Target, a DUF4254 domain-containing protein from an unclassified Nocardia: MISLYEYFAATDDATAAAAIQCAAASLGLPAIGMVTSINPALHMAKLESLLRRVDYDRVLDDPRWCAPLISITPGNGPRVVTITESLRDCLAVADSSSLAEAVTLWTHTRWQDAGKFAGREARLADFLDELAGLAREAASSTQQLYCWMSM
Starting binder, a 65-residue minibinder: SKRKKRERKKVEELKKLADAAEANGDIKGYEKALKKMEAMGLEDDYAIYIFMHARKKFRKLKKAQ

Every structure and every binding change here was computed by a model that judges predicted interfaces; nothing was measured.

The site mixed greasy and charged ground. Target A41, L42, Y56 and L60 sat on helices with the acids D57 and D61. Y5, R79, V81 and M149 came from strands, and loops supplied S3, N39, G75, W65, C66 and K116. The starting binder met it mostly with helix 3, from D45 to K63. Each design below was compared with the current lead, meaning the best sequence up to then.

## Design 1: K4→Y, F51→Y, M52→I

Mutant K4→Y, F51→Y, M52→I; the target binding was predicted to be greatly diminished, so the starting binder stayed the current lead. On helix 3, M52 had packed against target A41 and W65, while F51 had no steady contact and K4, on helix 1, only grazed M1. The model found no trustworthy placement for the new version, so its contacts can't say which replacement did the harm.

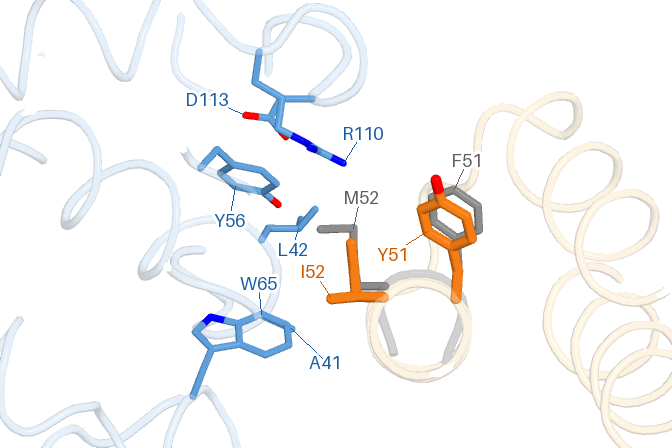
Close-up of M52→I and F51→Y, with the old side chains in gray, the new ones in orange and target residues A41, L42, Y56, W65, R110 and D113 in blue. These views use one predicted model apiece and draw its polar contacts as dashes; a bond that most other predictions lack is treated as absent in the text.

## Design 2: E43→D, Y46→H

Predicted affinity class for E43→D plus Y46→H: severely compromised, and the lead was kept. D43, in the loop before helix 3, gained a salt bridge with target K116. H46, at the start of that helix, kept Y46's hydrogen bond to the backbone of G75 but lost its packing on M151. The smaller, more polar ring probably suited M151 less, though that seems a small loss for so large a drop.

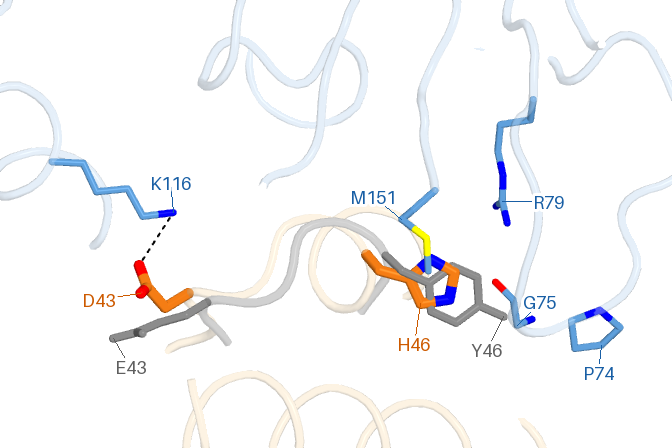
Close-up of Y46→H and E43→D, with target residues P74, G75, R79, K116 and M151.

## Design 3: E43→L, I48→T

Once E43→L and I48→T were in the sequence, affinity was predicted to be about unchanged, and the lead carried on as it was. L43 gave up only a glancing contact with target K116. On helix 3, T48 still packed on target L42, as I48 had. That shared contact may be why the smaller, more polar side chain was tolerated.

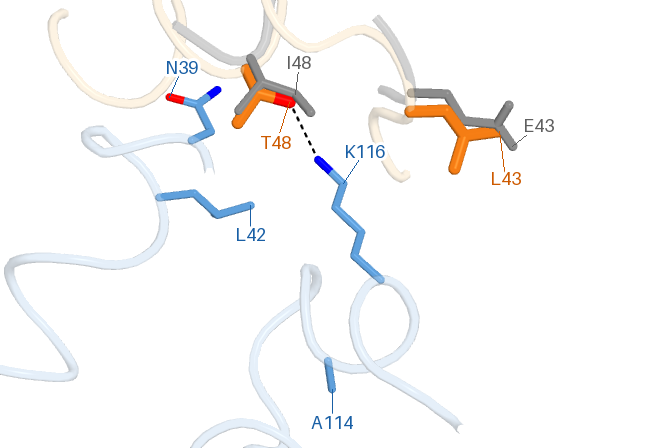
Close-up of I48→T and E43→L, with target residues N39, L42, A114 and K116.

## Design 4: K5→L, Y46→E

Mutant K5→L, Y46→E; the target binding was predicted to be enhanced, and this became the current lead. Residue 5, on helix 1, touched nothing on the target before or after. E46 kept the hydrogen bond to the backbone of G75, swapped M151 for P74, and formed a salt bridge with R79. Opposite charges meeting there probably helped, but K5→L was never tested apart from it.

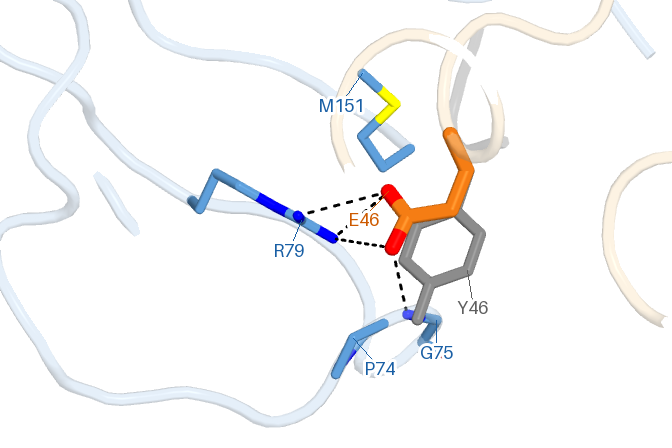
Close-up of Y46→E, with target residues P74, G75, R79 and M151.

## Design 5: E38→G, E46→V

Predicted affinity class for E38→G with E46→V: severely compromised, so the lead stood. E38, on helix 2, had no steady contact to lose. V46 packed on target G77 and M151 but lost the salt bridge with R79 and the hydrogen bond to G75's backbone. The whole binder also shifted, and D45 lost its contacts with N39. An uncharged side chain can't pair with R79, which is a likely part of the loss.

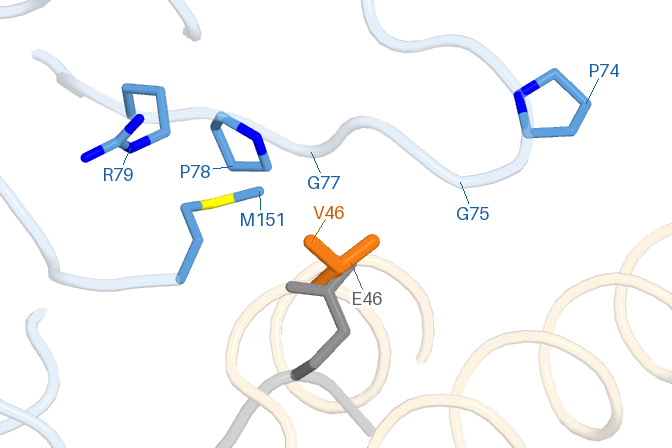
Close-up of E46→V, with target residues P74, G75, G77, P78, R79 and M151.

## Design 6: K4→R, M52→R, H53→R

Once K4→R, M52→R and H53→R were in the sequence, affinity was predicted to be far lower, and the lead was unchanged. M52 had packed on target A41 and W65; its neighbor H53 had packed on W65 and C66 and hydrogen-bonded to C66's backbone. No reliable placement came out for the new version. Two bulky positive charges were probably a poor match for that largely greasy patch.

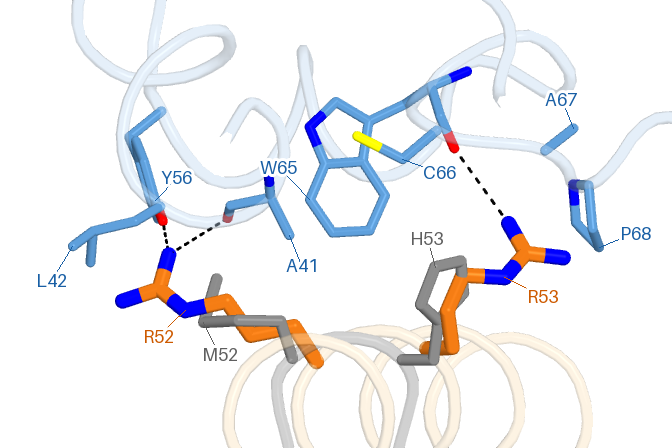
Close-up of M52→R and H53→R, with target residues A41, L42, Y56, W65, C66, A67 and P68.

## Design 7: D45→L, K63→S

Mutant D45→L, K63→S; the target binding was predicted to be diminished, and the lead was retained. D45, at the start of helix 3, had hydrogen-bonded to target S3, Y5 and N39, whereas L45 made only faint contacts. Near the helix's far end, S63 lost K63's salt bridge with D61. The binder moved as well. Leucine can't replace an acid's hydrogen bonds, a likely factor, but the two replacements weren't separated.

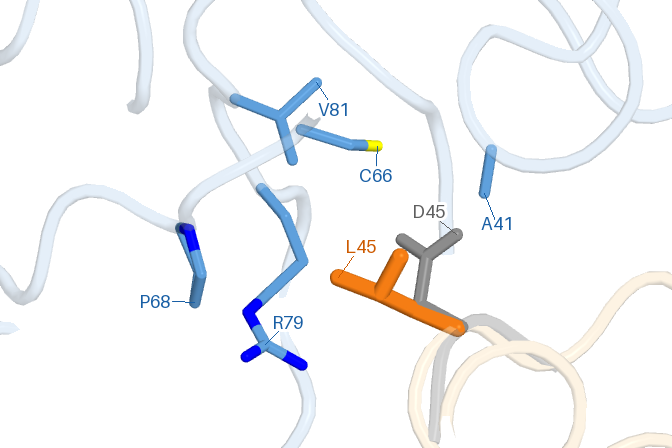
Close-up of D45→L, with the old binder laid onto the new pose and target residues A41, C66, P68, R79 and V81.

## Design 8: Y49→N

Predicted affinity class for Y49→N: severely compromised, and the lead held. This was a lone replacement, so the effect belongs to position 49. From the middle of helix 3, Y49 had packed on target A41, C66, R79, V81 and M149. N49 had only a hydrogen bond to N39, and D45 lost its own contacts with N39. A small polar side chain probably couldn't fill the space of an aromatic ring.

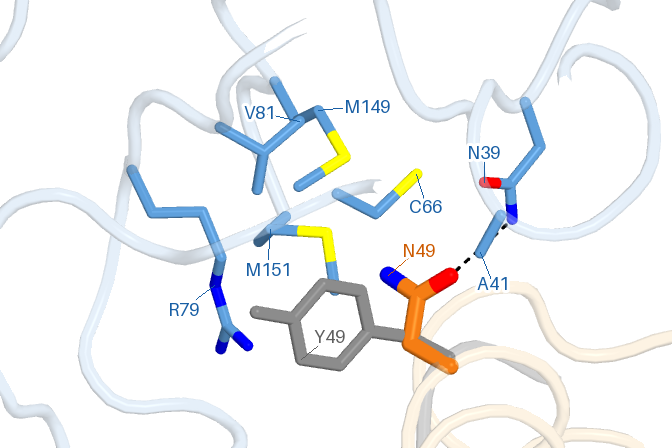
Close-up of Y49→N, with target residues N39, A41, C66, R79, V81, M149 and M151.

## Design 9: G41→N

Once G41→N was in the sequence, affinity was predicted to be higher, and this became the current lead. Residue 41 sat in the loop before helix 3 and touched nothing on the target either way. Elsewhere, D45 gained a salt bridge with K116, M52 reached Y56 and R55 reached L60, while E46 lost P74 and the backbone of G75. The contacts don't show how N41 itself would have caused any of this.

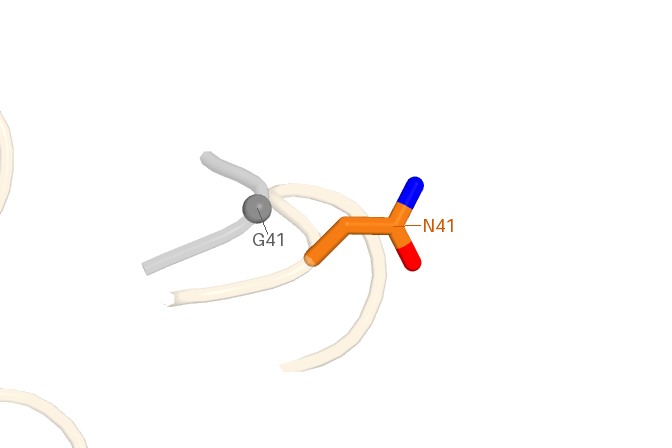
Close-up of G41→N, with no target residue close enough to be drawn.

## Design 10: K56→L

Mutant K56→L; the target binding was predicted to be greatly diminished, so the lead remained. K56, on helix 3, had packed on target L60 and W65 and hydrogen-bonded to the backbone of L60 and D62. L56 kept the packing but not the hydrogen bonds, and nearby M52 lost Y56, L60 and W65. Leucine's greasy bulk may have disturbed that neighboring packing.

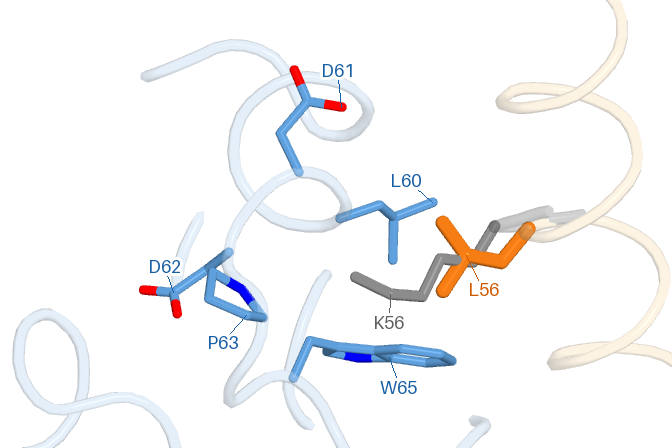
Close-up of K56→L, with target residues L60, D61, D62, P63 and W65.

## Design 11: L42→M, D44→E, M52→F

Predicted affinity class for L42→M, D44→E and M52→F: compromised, and the lead was kept. The binder's loop residues 42 and 44 had little contact before or after. On helix 3, F52 still packed on target A41, L42 and W65 and added W111, but lost Y56 and L60. D45 also lost its salt bridge with K116. The stiffer ring may have fitted less well than methionine, though three replacements came together.

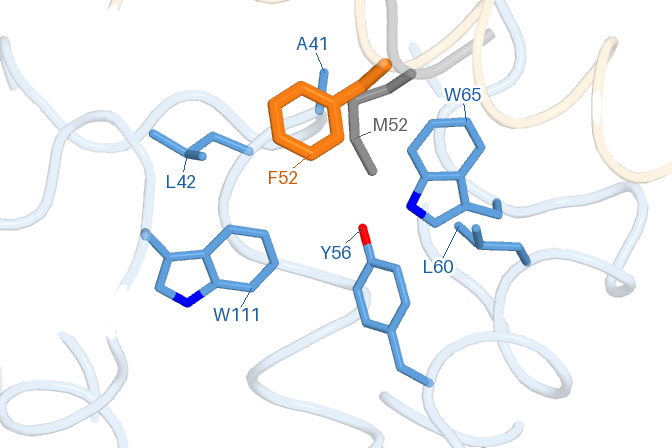
Close-up of M52→F, with target residues A41, L42, Y56, L60, W65 and W111.

## Design 12: F51→Y, M52→E, R59→V

Once F51→Y, M52→E and R59→V were in the sequence, affinity was predicted to be higher, and this became the current lead. E52 lost target L60 but kept A41, L42, Y56 and W65, and gained a hydrogen bond to Y56. Y51 traded packing on W111 for a faint touch on Q112. V59 gave up R59's salt bridge with D61 and its hydrogen bond to D57's backbone, but packed on both acids. The new polar contact with Y56 may have helped; the three shares can't be told apart.

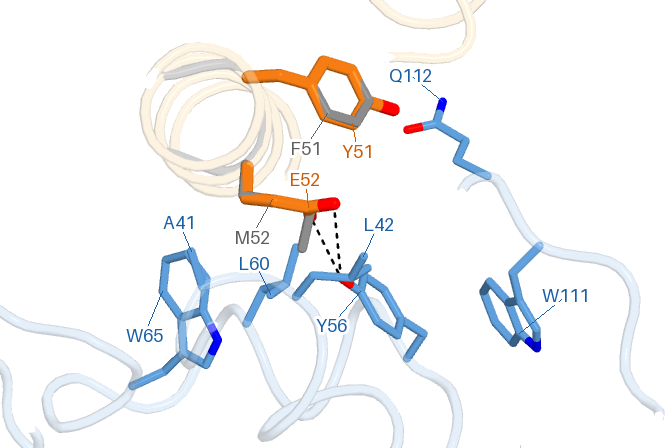
Close-up of M52→E and F51→Y, with target residues A41, L42, Y56, L60, W65, W111 and Q112.

## Design 13: K56→A

Mutant K56→A; the target binding was predicted to be roughly preserved, and the lead did not change. A56 still packed on target L60 and W65 but lost K56's hydrogen bonds to the backbone of L60 and D62. Y49 also lost A41. Those hydrogen bonds probably counted for little in this version of the binder.

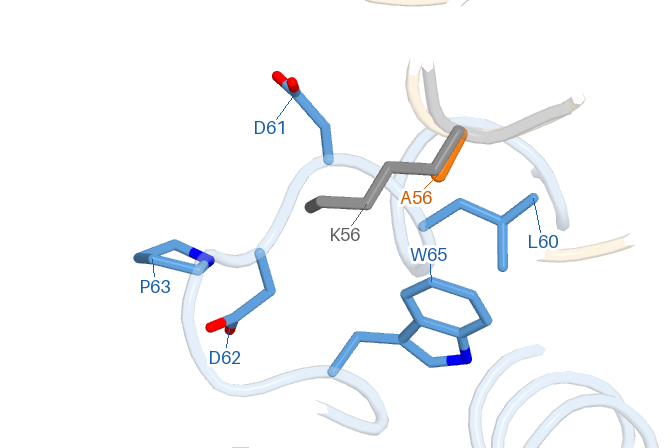
Close-up of K56→A, with target residues L60, D61, D62, P63 and W65.

## Design 14: R55→K

Predicted affinity class for R55→K: compromised, so the lead stayed put. R55, on helix 3, had packed on target Y56 and L60 and formed a salt bridge with D57. K55 kept only L60, although the binder's K62 picked up D57. Both side chains are positive, so charge alone wasn't enough; arginine's larger, flatter end probably suited this spot better.

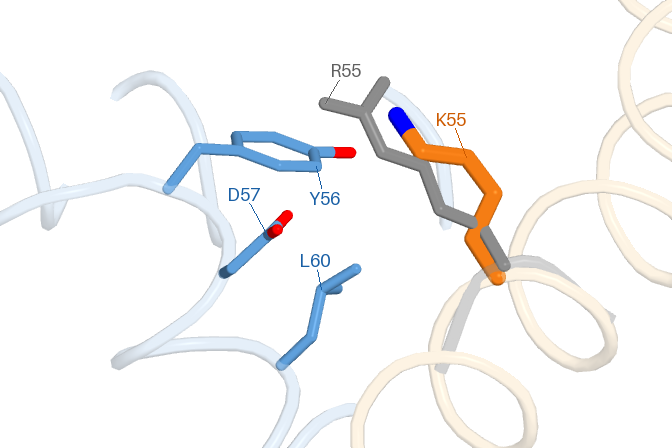
Close-up of R55→K, with target residues Y56, D57 and L60.

## Design 15: Y49→E, E52→V

Once Y49→E and E52→V were in the sequence, affinity was predicted to be far lower, and the lead was left alone. Y49 had packed on target A41, C66, R79 and M149; E52 had packed on A41, L42, Y56 and W65 and hydrogen-bonded to Y56. The model gave no dependable placement for the pair. Losing the aromatic ring at 49 is a likely contributor, but V52 may have added to the damage.

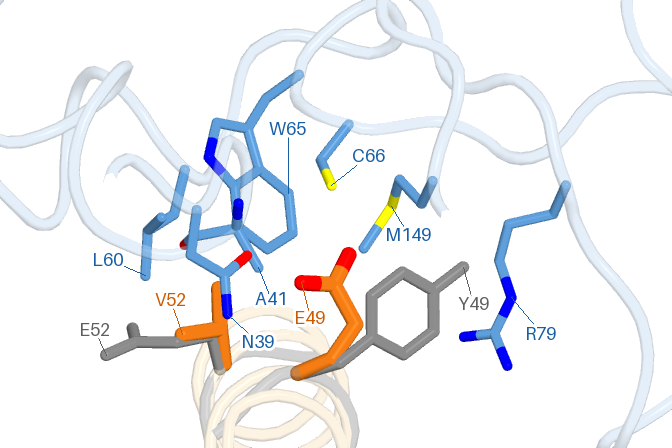
Close-up of Y49→E and E52→V, with the variant laid onto the earlier design's pose and target residues N39, A41, L60, W65, C66, R79 and M149.

## Design 16: L5→E, E52→M

Mutant L5→E, E52→M; the target binding was predicted to be diminished, and the lead was not replaced. Residue 5 again touched nothing on the target. M52 packed more widely, adding L60 and W111, but lost the hydrogen bond to Y56. D45 lost its hydrogen bonds to N39, and Y49 lost A41. Extra greasy contact probably didn't make up for the lost polar ones.

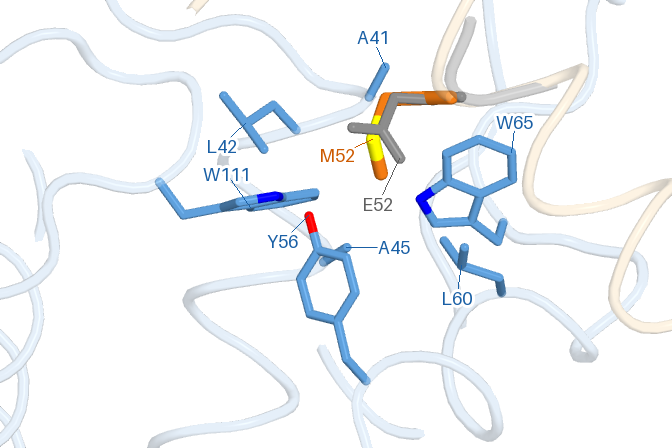
Close-up of E52→M, with target residues A41, L42, A45, Y56, L60, W65 and W111.

## The best design and what this target wants

Design 12 finished as the overall best, predicted to bind far better than the starting binder. It carried K5→L, G41→N, Y46→E, F51→Y, M52→E and R59→V: SKRKLRERKKVEELKKLADAAEANGDIKGYEKALKKMEAMNLEDDEAIYIYEHARKKFVKLKKAQ

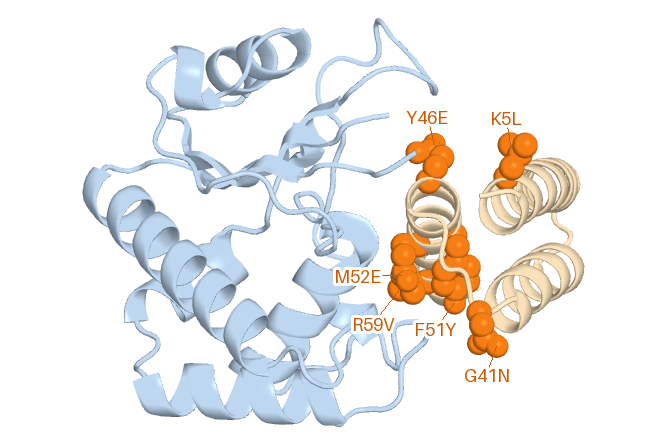
The whole final complex, with the target in pale blue, the binder in pale orange and the side chains that differ from the start as orange spheres.

The predictions favor a helix 3 that puts a different kind of side chain at each contact. Position 49 wants a large aromatic for A41, C66, R79 and M149: asparagine alone was costly, and glutamate failed in a pair. Position 55 wants arginine, for Y56, L60 and D57; lysine fell short on its own.

Acids look best at 45, for S3, Y5 and N39, and at 46, for R79, though their evidence comes from paired replacements. At 52, glutamate did better than methionine in both directions, each time in company; isoleucine, arginine, phenylalanine and valine all sat in designs that lost. H53 is worth keeping for W65 and C66, with the same doubt about arginine there.

Position 56 accepted alanine in place of lysine but not leucine, though the two were tried in different versions of the lead. Valine at 59 was at least compatible with a gain. Asparagine at 41 helped by itself without touching the target, so the loop before helix 3 deserves attention too.

What to avoid is trading the aromatic at 49 for something small or charged, putting arginines against the W65 patch, or giving up the acids at 45 and 46 for greasy side chains. More packing alone was not a reliable guide.